# Designing a nanobody against NSFL1 cofactor p47

The target is NSFL1 cofactor p47 from Percomorphaceae, possibly a single domain of it.

Target sequence: MNSLRKRVTPEEFSSCSSFFLFLLLSSSSSSSSSATPELTSAASSAQQDQLDNESQASSLVTLDSSQPVTNIQIRLADGGRLVQRFNYTHRVSDVRQFVVAARPTMAAREFVLMTTFPNKELTDESQTLEQAKLLNAVIVQRLN

Starting nanobody, numbered sequentially along the chain: EVQLVESGGGLVQAGGSLRLSCVASGIINDDNILAWYRQPPGNERDWVATILKGLTFYADSVKGRFTVSRDNAKNTLYLQMNSLEPEDTATYYCWDNNRKIWGQGTLVTVSS

Here is the predicted structure of the unmutated complex.
Amino acid sequence: MNSLRKRVTPEEFSSCSSFFLFLLLSSSSSSSSSATPELTSAASSAQQDQLDNESQASSLVTLDSSQPVTNIQIRLADGGRLVQRFNYTHRVSDVRQFVVAARPTMAAREFVLMTTFPNKELTDESQTLEQAKLLNAVIVQRLN
Amino acid sequence: EVQLVESGGGLVQAGGSLRLSCVASGIINDDNILAWYRQPPGNERDWVATILKGLTFYADSVKGRFTVSRDNAKNTLYLQMNSLEPEDTATYYCWDNNRKIWGQGTLVTVSS
Repeated sequence: MNSLRKRVTPEEFSSCSSFFLFLLLSSSSSSSSSATPELTSAASSAQQDQLDNESQASSLVTLDSSQPVTNIQIRLADGGRLVQRFNYTHRVSDVRQFVVAARPTMAAREFVLMTTFPNKELTDESQTLEQAKLLNAVIVQRLN
Repeated sequence: EVQLVESGGGLVQAGGSLRLSCVASGIINDDNILAWYRQPPGNERDWVATILKGLTFYADSVKGRFTVSRDNAKNTLYLQMNSLEPEDTATYYCWDNNRKIWGQGTLVTVSS
């Protein structure tokens, strides 16, 4: 079962970003059974889980390359930035689905999608990206 | 306006199972981001599980024991809870992330 790891905690020495200088451990398996590089393996697994989630999120967007395509930059509440292609006829709700799949723990939180310049909440998520004037836009996730 | 109504809660002994249902008064389909939350007595609501199209996601505390699913023909979201522990005692809520609506909750009590 694919599940997101929880966010950084003080005791999460296997997944916390500031504690993960150990990510540089070699994958060379010449090591004895001395107990071991489990910490390195956990850090690598956490990075792989995030990449897997982002890949799954991209696969949710059914792109028809014979129709107009736009790039949307998404600034996530955790500071991440993603760029994803959509058709003009995709809806703001499709962006919401992408965001949740890329960061599933965000389904745990109420959040809104916003524009920049002007800062405006996207309240009608049934609009297409074209109708909402979001072609090549930056969309921001903000936690409530 | 769509409303969500949970059912299936009750008293169960540790190690037991329950299946919760959440029935929507409107159309639920694969485009809806639906989730289960729980609020233990005296605590904040905690995320339990999410279903989004063909993908499911679980909190670490419930992985391998709980399964979220949906039946779009019945506009119903399910939570199958197995190997229940006293720490699973909570009011369980259904959440529609798109519509930003909550159900009223159903109480699950797991006795030791």

All structures and binding effects described here come from computer prediction, not from laboratory measurement.

## Round 1: D31→N and L52→V

The pair is expected to enhance affinity, and both mutations are carried forward. In the binder's CDR1, N31 keeps the backbone hydrogen bond that D31 makes to target Q97. In CDR2, the shorter V52 still lies against target L60, Q97 and V100 but leaves A101.

The pose shifts: binder Y37 and T50 gain hydrogen bonds to the backbone of target T105 and P104, respectively, and binder K53 gains a salt bridge to target D94. A smaller side chain may allow this reseating, but neither mutation can be credited separately.

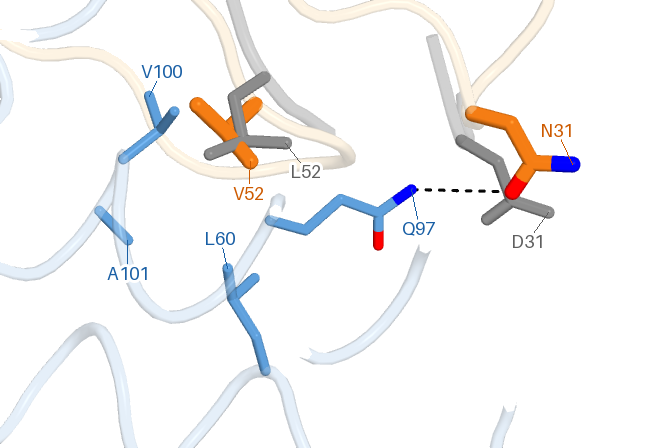
L52→V and D31→N near target L60, Q97, V100 and A101, with old side chains gray, new ones orange and target residues blue. Dashes in these pictures mark polar contacts in a single prediction; the text goes by what most predictions agree on, which may be fewer bonds.

## Round 2: T50→I and N98→A

This variant ranks lower than the best design so far. Isoleucine has no hydroxyl, and binder position 50 in CDR2 trades its hydrogen bond to the target's P104 backbone for simple packing. Position 98 in CDR3 only grazes target R96 before and after. Binder Y37, K53 and W95 also lose polar contacts. T50→I is the likelier cause, though it is not tested alone.

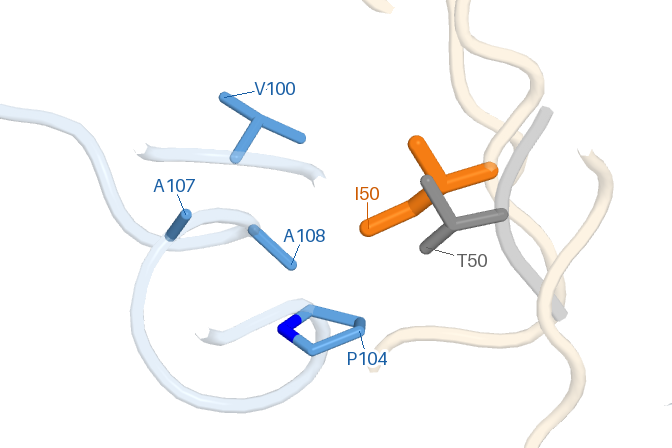
T50→I beside target V100, P104, A107 and A108.

## Round 3: I33→W and L55→T

The pair is predicted to be very harmful, and no reliable pose emerges. In the best design so far, binder I33 in CDR1 rests on target R96, Q97 and V100, while L55 in CDR2 covers target Q56 and L60. Tryptophan may crowd the first site, and threonine may offer too little nonpolar surface at the second.

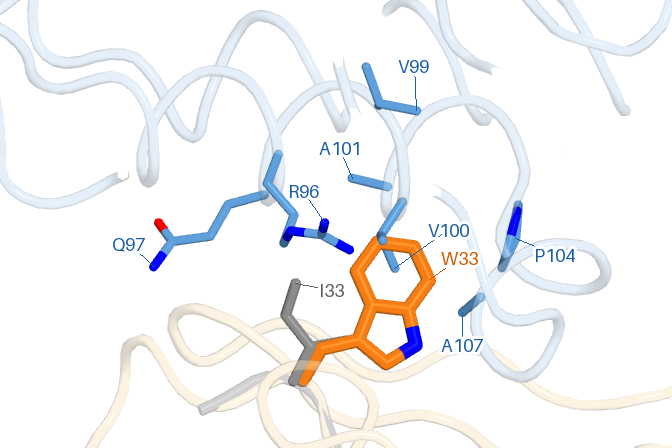
I33→W laid onto the earlier pose, near target R96, Q97 and V100.

## Round 4: N31→S

The ranking hardly moves, so N31 stays. Binder S31 preserves the backbone hydrogen bond to target Q97, as aspartate and asparagine do, and neighboring D30 adds another. Binder K53 loses its salt bridge to target D94 and its hydrogen bond to Q97, an early sign that these may be dispensable.

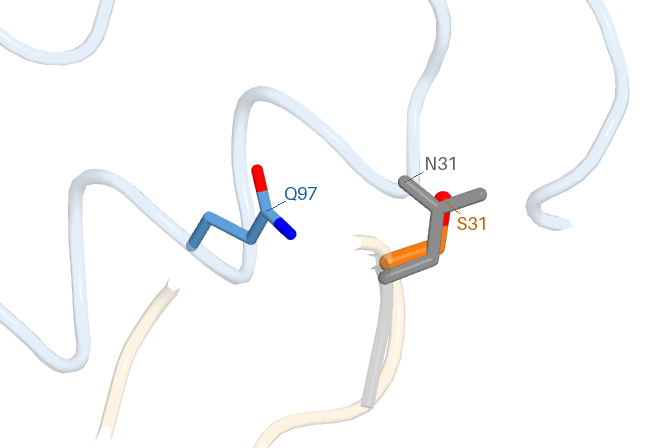
N31→S next to target Q97.

## Round 5: L55→Q and W95→M

The modelled interaction gets weaker. Binder Q55 forms hydrogen bonds with target S59 and still touches L60, but leaves Q56. In CDR3, W95 packs against target A107, A108 and E110 and donates a hydrogen bond to the A107 backbone; methionine only brushes the alanines.

The pose moves, and binder Y37, T50 and F57 lose their contacts with target T105, P104 and N53, respectively. The new hydrogen bonds apparently cannot make up for these losses.

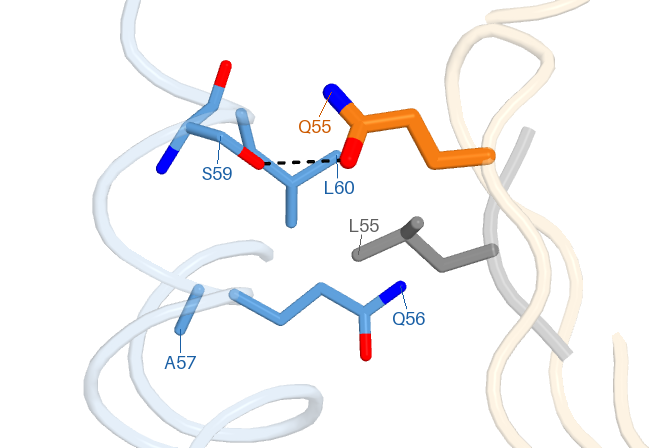
L55→Q beside target Q56, S59 and L60.

## Round 6: L55→R and F57→R

This design ranks far lower and cannot be placed on the target with confidence. Binder L55 normally covers target Q56 and L60, and F57, also in CDR2, lies against target N53, Q56, A101 and P104. Flexible, charged side chains are plausibly poor replacements on this uncharged surface, since burying a charge without a partner is costly.

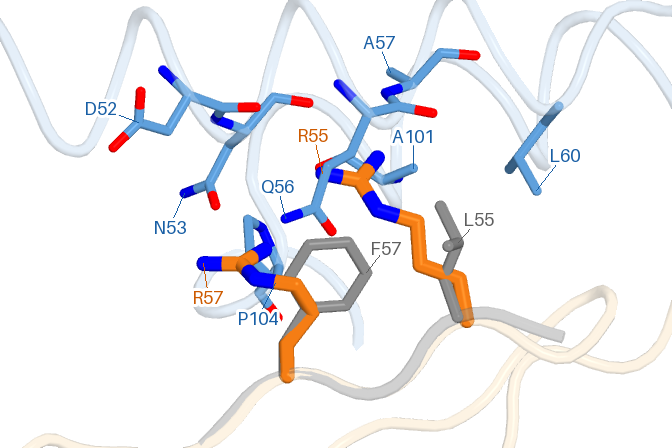
L55→R and F57→R laid onto the earlier pose, near target N53, Q56, L60 and P104.

## Round 7: F57→D and K100→Q

These mutations are expected to reduce affinity sharply, and the pose is again uncertain. Aspartate replaces the binder's broad F57 ring with a small charged group. K100 in CDR3 packs on target E110 but sits near the like-charged target R96, so glutamine could relieve some repulsion. Loss of the ring seems the likelier problem, although the effects are not separated.

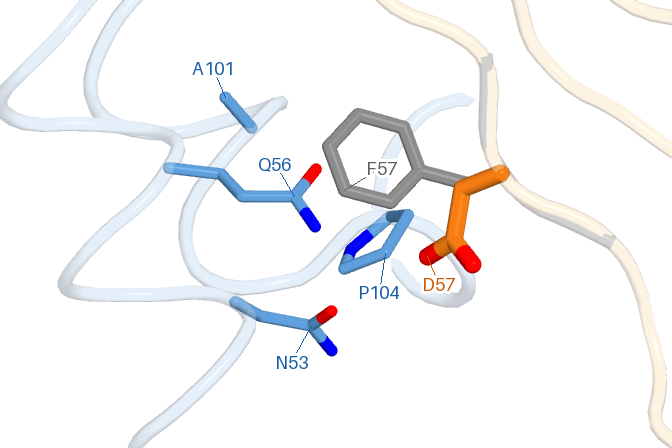
F57→D laid onto the earlier pose, near target N53, Q56, A101 and P104.

## Round 8: I33→P and F57→Y

The combination is predicted to be harmful. Binder P33 retains target Q97 and V100 but no longer reaches R96. Y57 hydrogen-bonds to target Q56 and keeps N53 and P104, while losing A101. In the shifted pose, binder W47, T50 and V52 gain contacts and K53 loses polar ones. Either proline's constraint on the loop or tyrosine's added hydroxyl could be responsible.

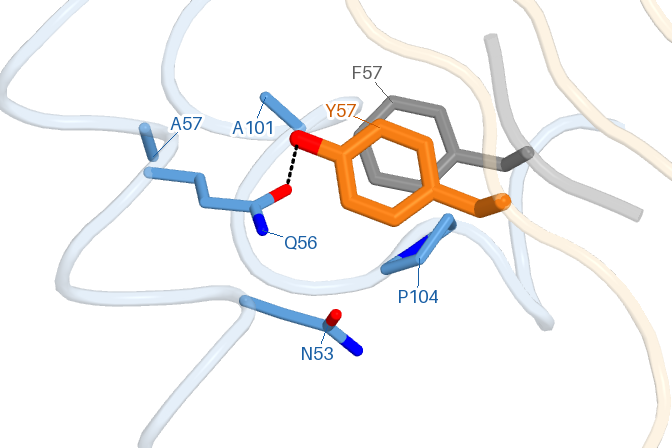
F57→Y among target N53, Q56, A101 and P104.

## Round 9: K53→G

The mutation is predicted to be harmless but brings no gain, so it is not kept. Binder K53 in CDR2 packs on target L60 and Q97, hydrogen-bonds to Q97 and pairs with D94; glycine gives up nearly all of this. As the pose adjusts, binder D30 bonds to target Q97 and V52 reaches A101. These gains may compensate, or the lysine may contribute little, as is common for exposed salt bridges.

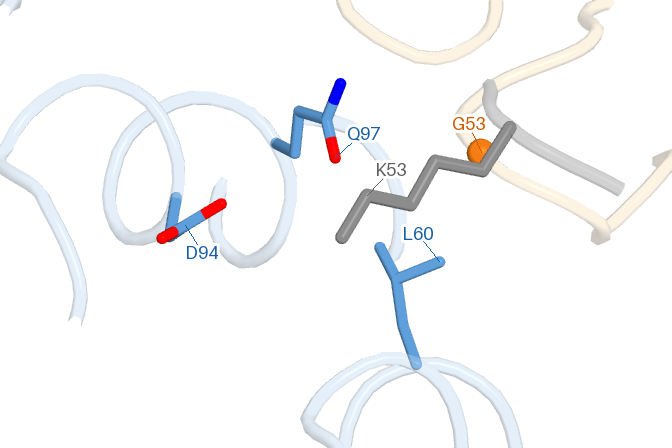
K53→G near target L60, D94 and Q97.

## Round 10: I33→R and N97→D

The modelled interaction gets much weaker, with no dependable pose. Arginine puts a positive charge where binder I33 packs against target R96, Q97 and V100. Binder N97 in CDR3 hydrogen-bonds to target R96 and to the backbone of A107 and R109. Aspartate might attract R96, but its side chain cannot donate hydrogen bonds as an amide does. Either change could disrupt the site.

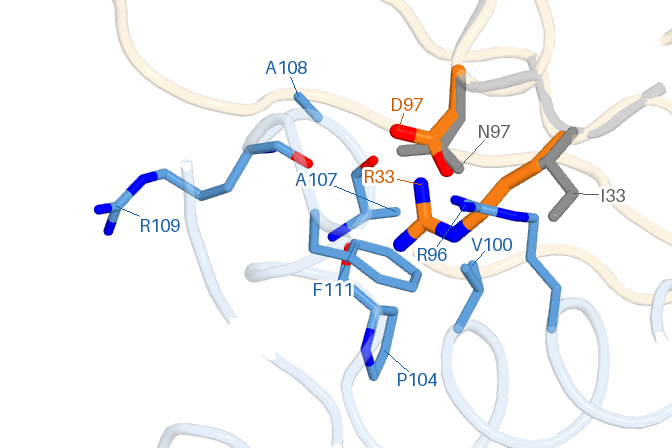
I33→R and N97→D laid onto the earlier pose, near target R96, V100, A107 and R109.

## Round 11: W95→S

On its own, this mutation ranks lower. Serine makes no lasting contact where binder W95 spans target A107, A108 and E110. The pose shifts, and binder Y37, T50 and F57 lose the same contacts as in round 5. That repetition suggests the large indole ring helps position the whole binder, a job neither serine nor methionine appears to do.

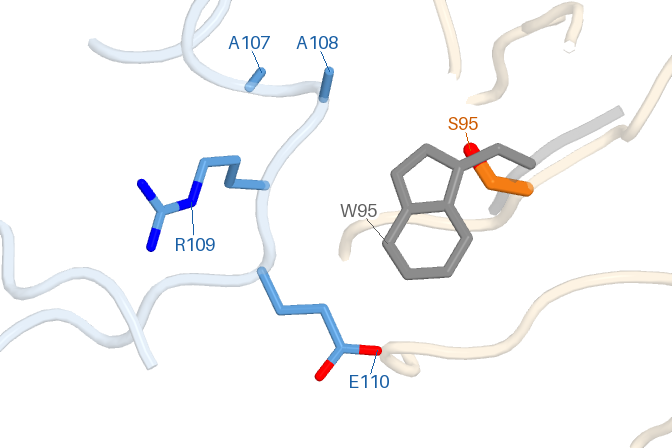
W95→S beside target A107, A108 and E110.

## Round 12: I33→L and K53→R

The pair is expected to reduce affinity. Binder L33 keeps target Q97 and V100 but loses R96. R53 packs on target L60 and bonds to its backbone, leaving D94 and Q97. The binder moves, with Y37 trading its hydrogen bonds to target T105 and A108 for one to P104, and T50 losing its bond to P104. Leucine and isoleucine are isomers, so if position 33 is responsible, shape matters as well as hydrophobicity.

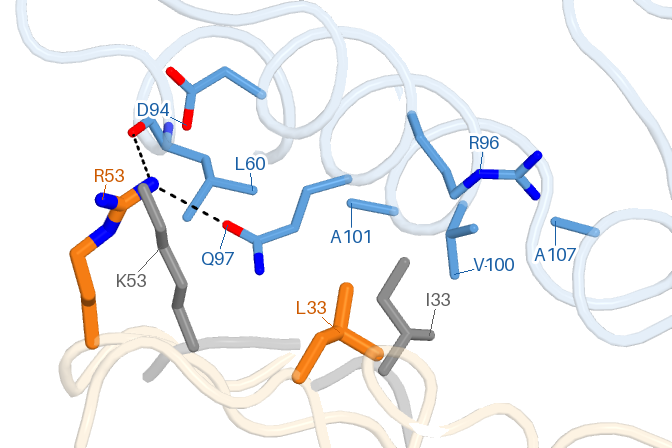
I33→L and K53→R near target L60, D94, R96, Q97 and V100.

## Round 13: I33→F

The modelled interaction gets weaker with this single change. Binder F33 touches target Q97, V100 and A101 but not R96. The pose shifts, binder N31 loses its bond to target Q97, and Y37 switches partners as in round 12. Isoleucine's compact, branched shape seems to seat the binder better, a reading consistent with every substitution at position 33.

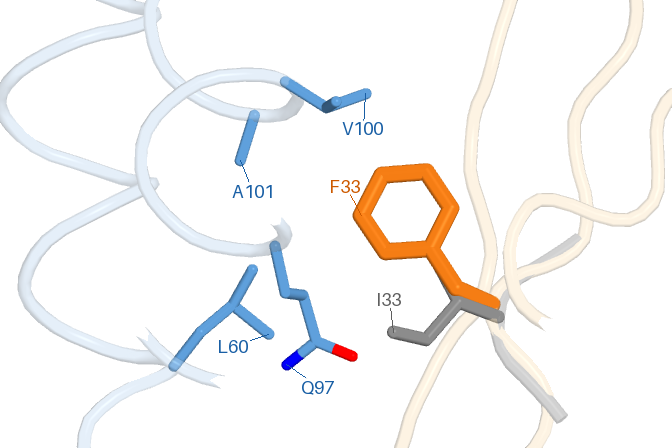
I33→F near target Q97, V100 and A101, with the old binder laid onto the new pose.

## Round 14: I28→L and G54→R

This variant ranks higher and becomes the best design so far. Binder position 28 in CDR1 has no persistent target contact with either side chain. G54 in CDR2 has none either, but arginine there hydrogen-bonds to the backbone of target S59.

Binder W47 gains a hydrogen bond to the target's P104 backbone, T50 packs on P104 and V52 reaches A101, while K53 leaves L60. The long reach of R54 is a plausible explanation, though I28→L may contribute indirectly.

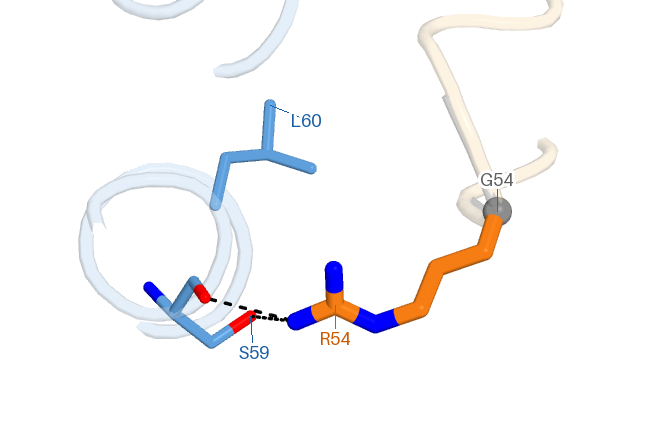
G54→R near target S59 and L60, with the old binder laid onto the new pose.

## Round 15: K53→R

Predicted affinity is essentially unchanged, and lysine stays. In the best design so far, binder K53 only packs on target Q97. Arginine adds packing on L60, a hydrogen bond to Q97 and a salt bridge to D94, all without evident benefit. This tolerance points toward I33→L as the trouble in round 12, although the surrounding design now differs.

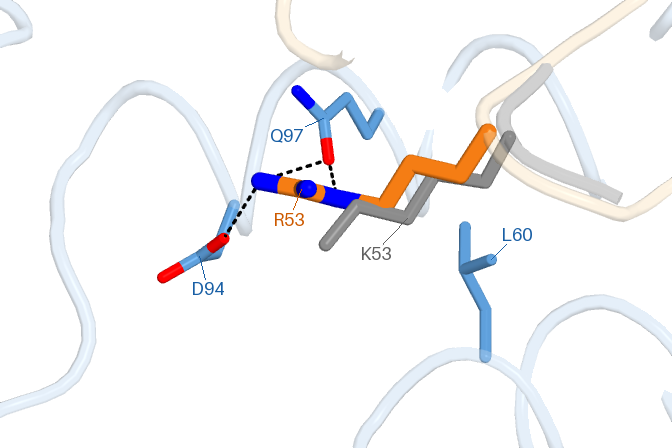
K53→R beside target L60, D94 and Q97.

## Round 16: K53→H and K100→Y

Together these are predicted to be harmless, but they offer no advantage and are dropped. Binder H53 packs on target L60 instead of Q97. Y100 removes the like-charge pairing with target R96, hydrogen-bonds to R96 and the F111 backbone, and stays against E110. Binder D30, V52 and N97 gain contacts, while N31 loses a bond to target Q97. The contacts do not explain why this seemingly better chemistry yields no gain.

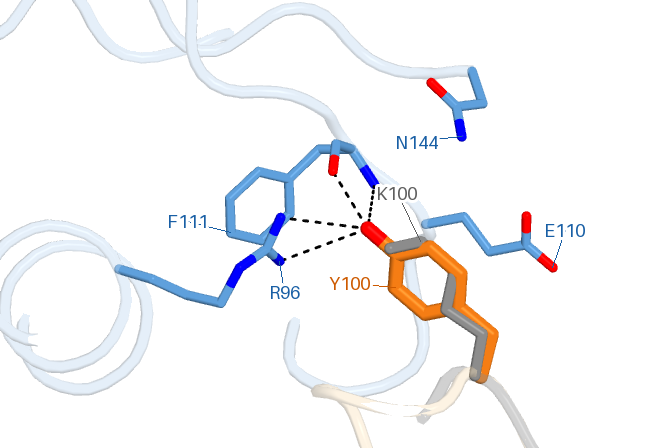
K100→Y near target R96, E110 and F111.

## Round 17: N98→P

The design ranks about level, so N98 remains. Proline removes a glancing contact between the binder's CDR3 and target R96. In the shifted pose, binder K53 regains target L60, while N31, I33 and W95 lose contacts with Q97, R96 and E110, respectively. Position 98 thus seems tolerant, and losing R96 packing is probably not the whole explanation for the results at position 33.

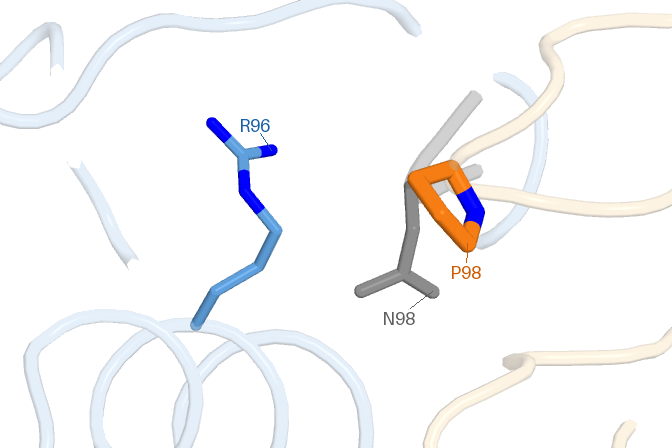
N98→P near target R96.

## Round 18: R99→Y

The mutation is predicted to be helpful and is kept. Neither arginine nor tyrosine at this binder CDR3 position makes a steady contact with the target, so direct contacts do not account for the gain. An effect on loop shape or overall charge is possible.

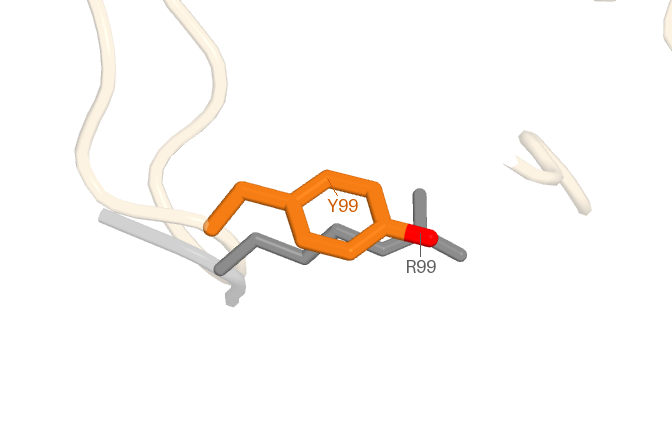
R99→Y, with no target residue close enough to be drawn.

## The final design

The best design overall carries I28→L, D31→N, L52→V, G54→R and R99→Y. It ranks far higher than the starting nanobody, and its interface is modelled with confidence.

Final sequence: EVQLVESGGGLVQAGGSLRLSCVASGILNDNNILAWYRQPPGNERDWVATIVKRLTFYADSVKGRFTVSRDNAKNTLYLQMNSLEPEDTATYYCWDNNYKIWGQGTLVTVSS

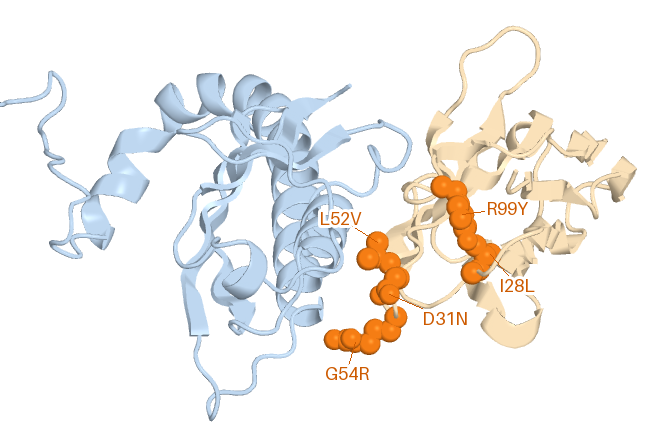
The final complex, with the target pale blue, the binder pale orange and side chains that differ from the start as orange spheres.

## What this target wants from a binder

Against the target's helices, the predictions favor well-fitted nonpolar side chains. Binder I33 suits target R96, Q97 and V100, and V52 sits against L60, Q97 and A101. Binder L55 covers target Q56 and L60, while F57 spans N53, Q56, A101 and P104. The case for isoleucine includes a single mutation; positions 52, 55 and 57 change only in pairs.

Along the target's P104 to E110 loop, they favor side chains that can hydrogen-bond to the backbone: binder framework Y37 and W47, CDR2 T50, and CDR3 W95 and N97. The large ring at 95 has the most direct support. At the edge, binder R54 reaching target S59 and Y99 away from the interface both accompany predicted gains.

Binder positions 31, 53, 98 and 100 appear more forgiving, and extra polar contacts at 53 and 100 bring no computed benefit. The predictions argue against reshaping I33, shrinking W95, removing the hydrogen-bond donors at 50 or 97, and placing charges at 33, 55 or 57, though the warnings about donors and charges rest on paired mutations.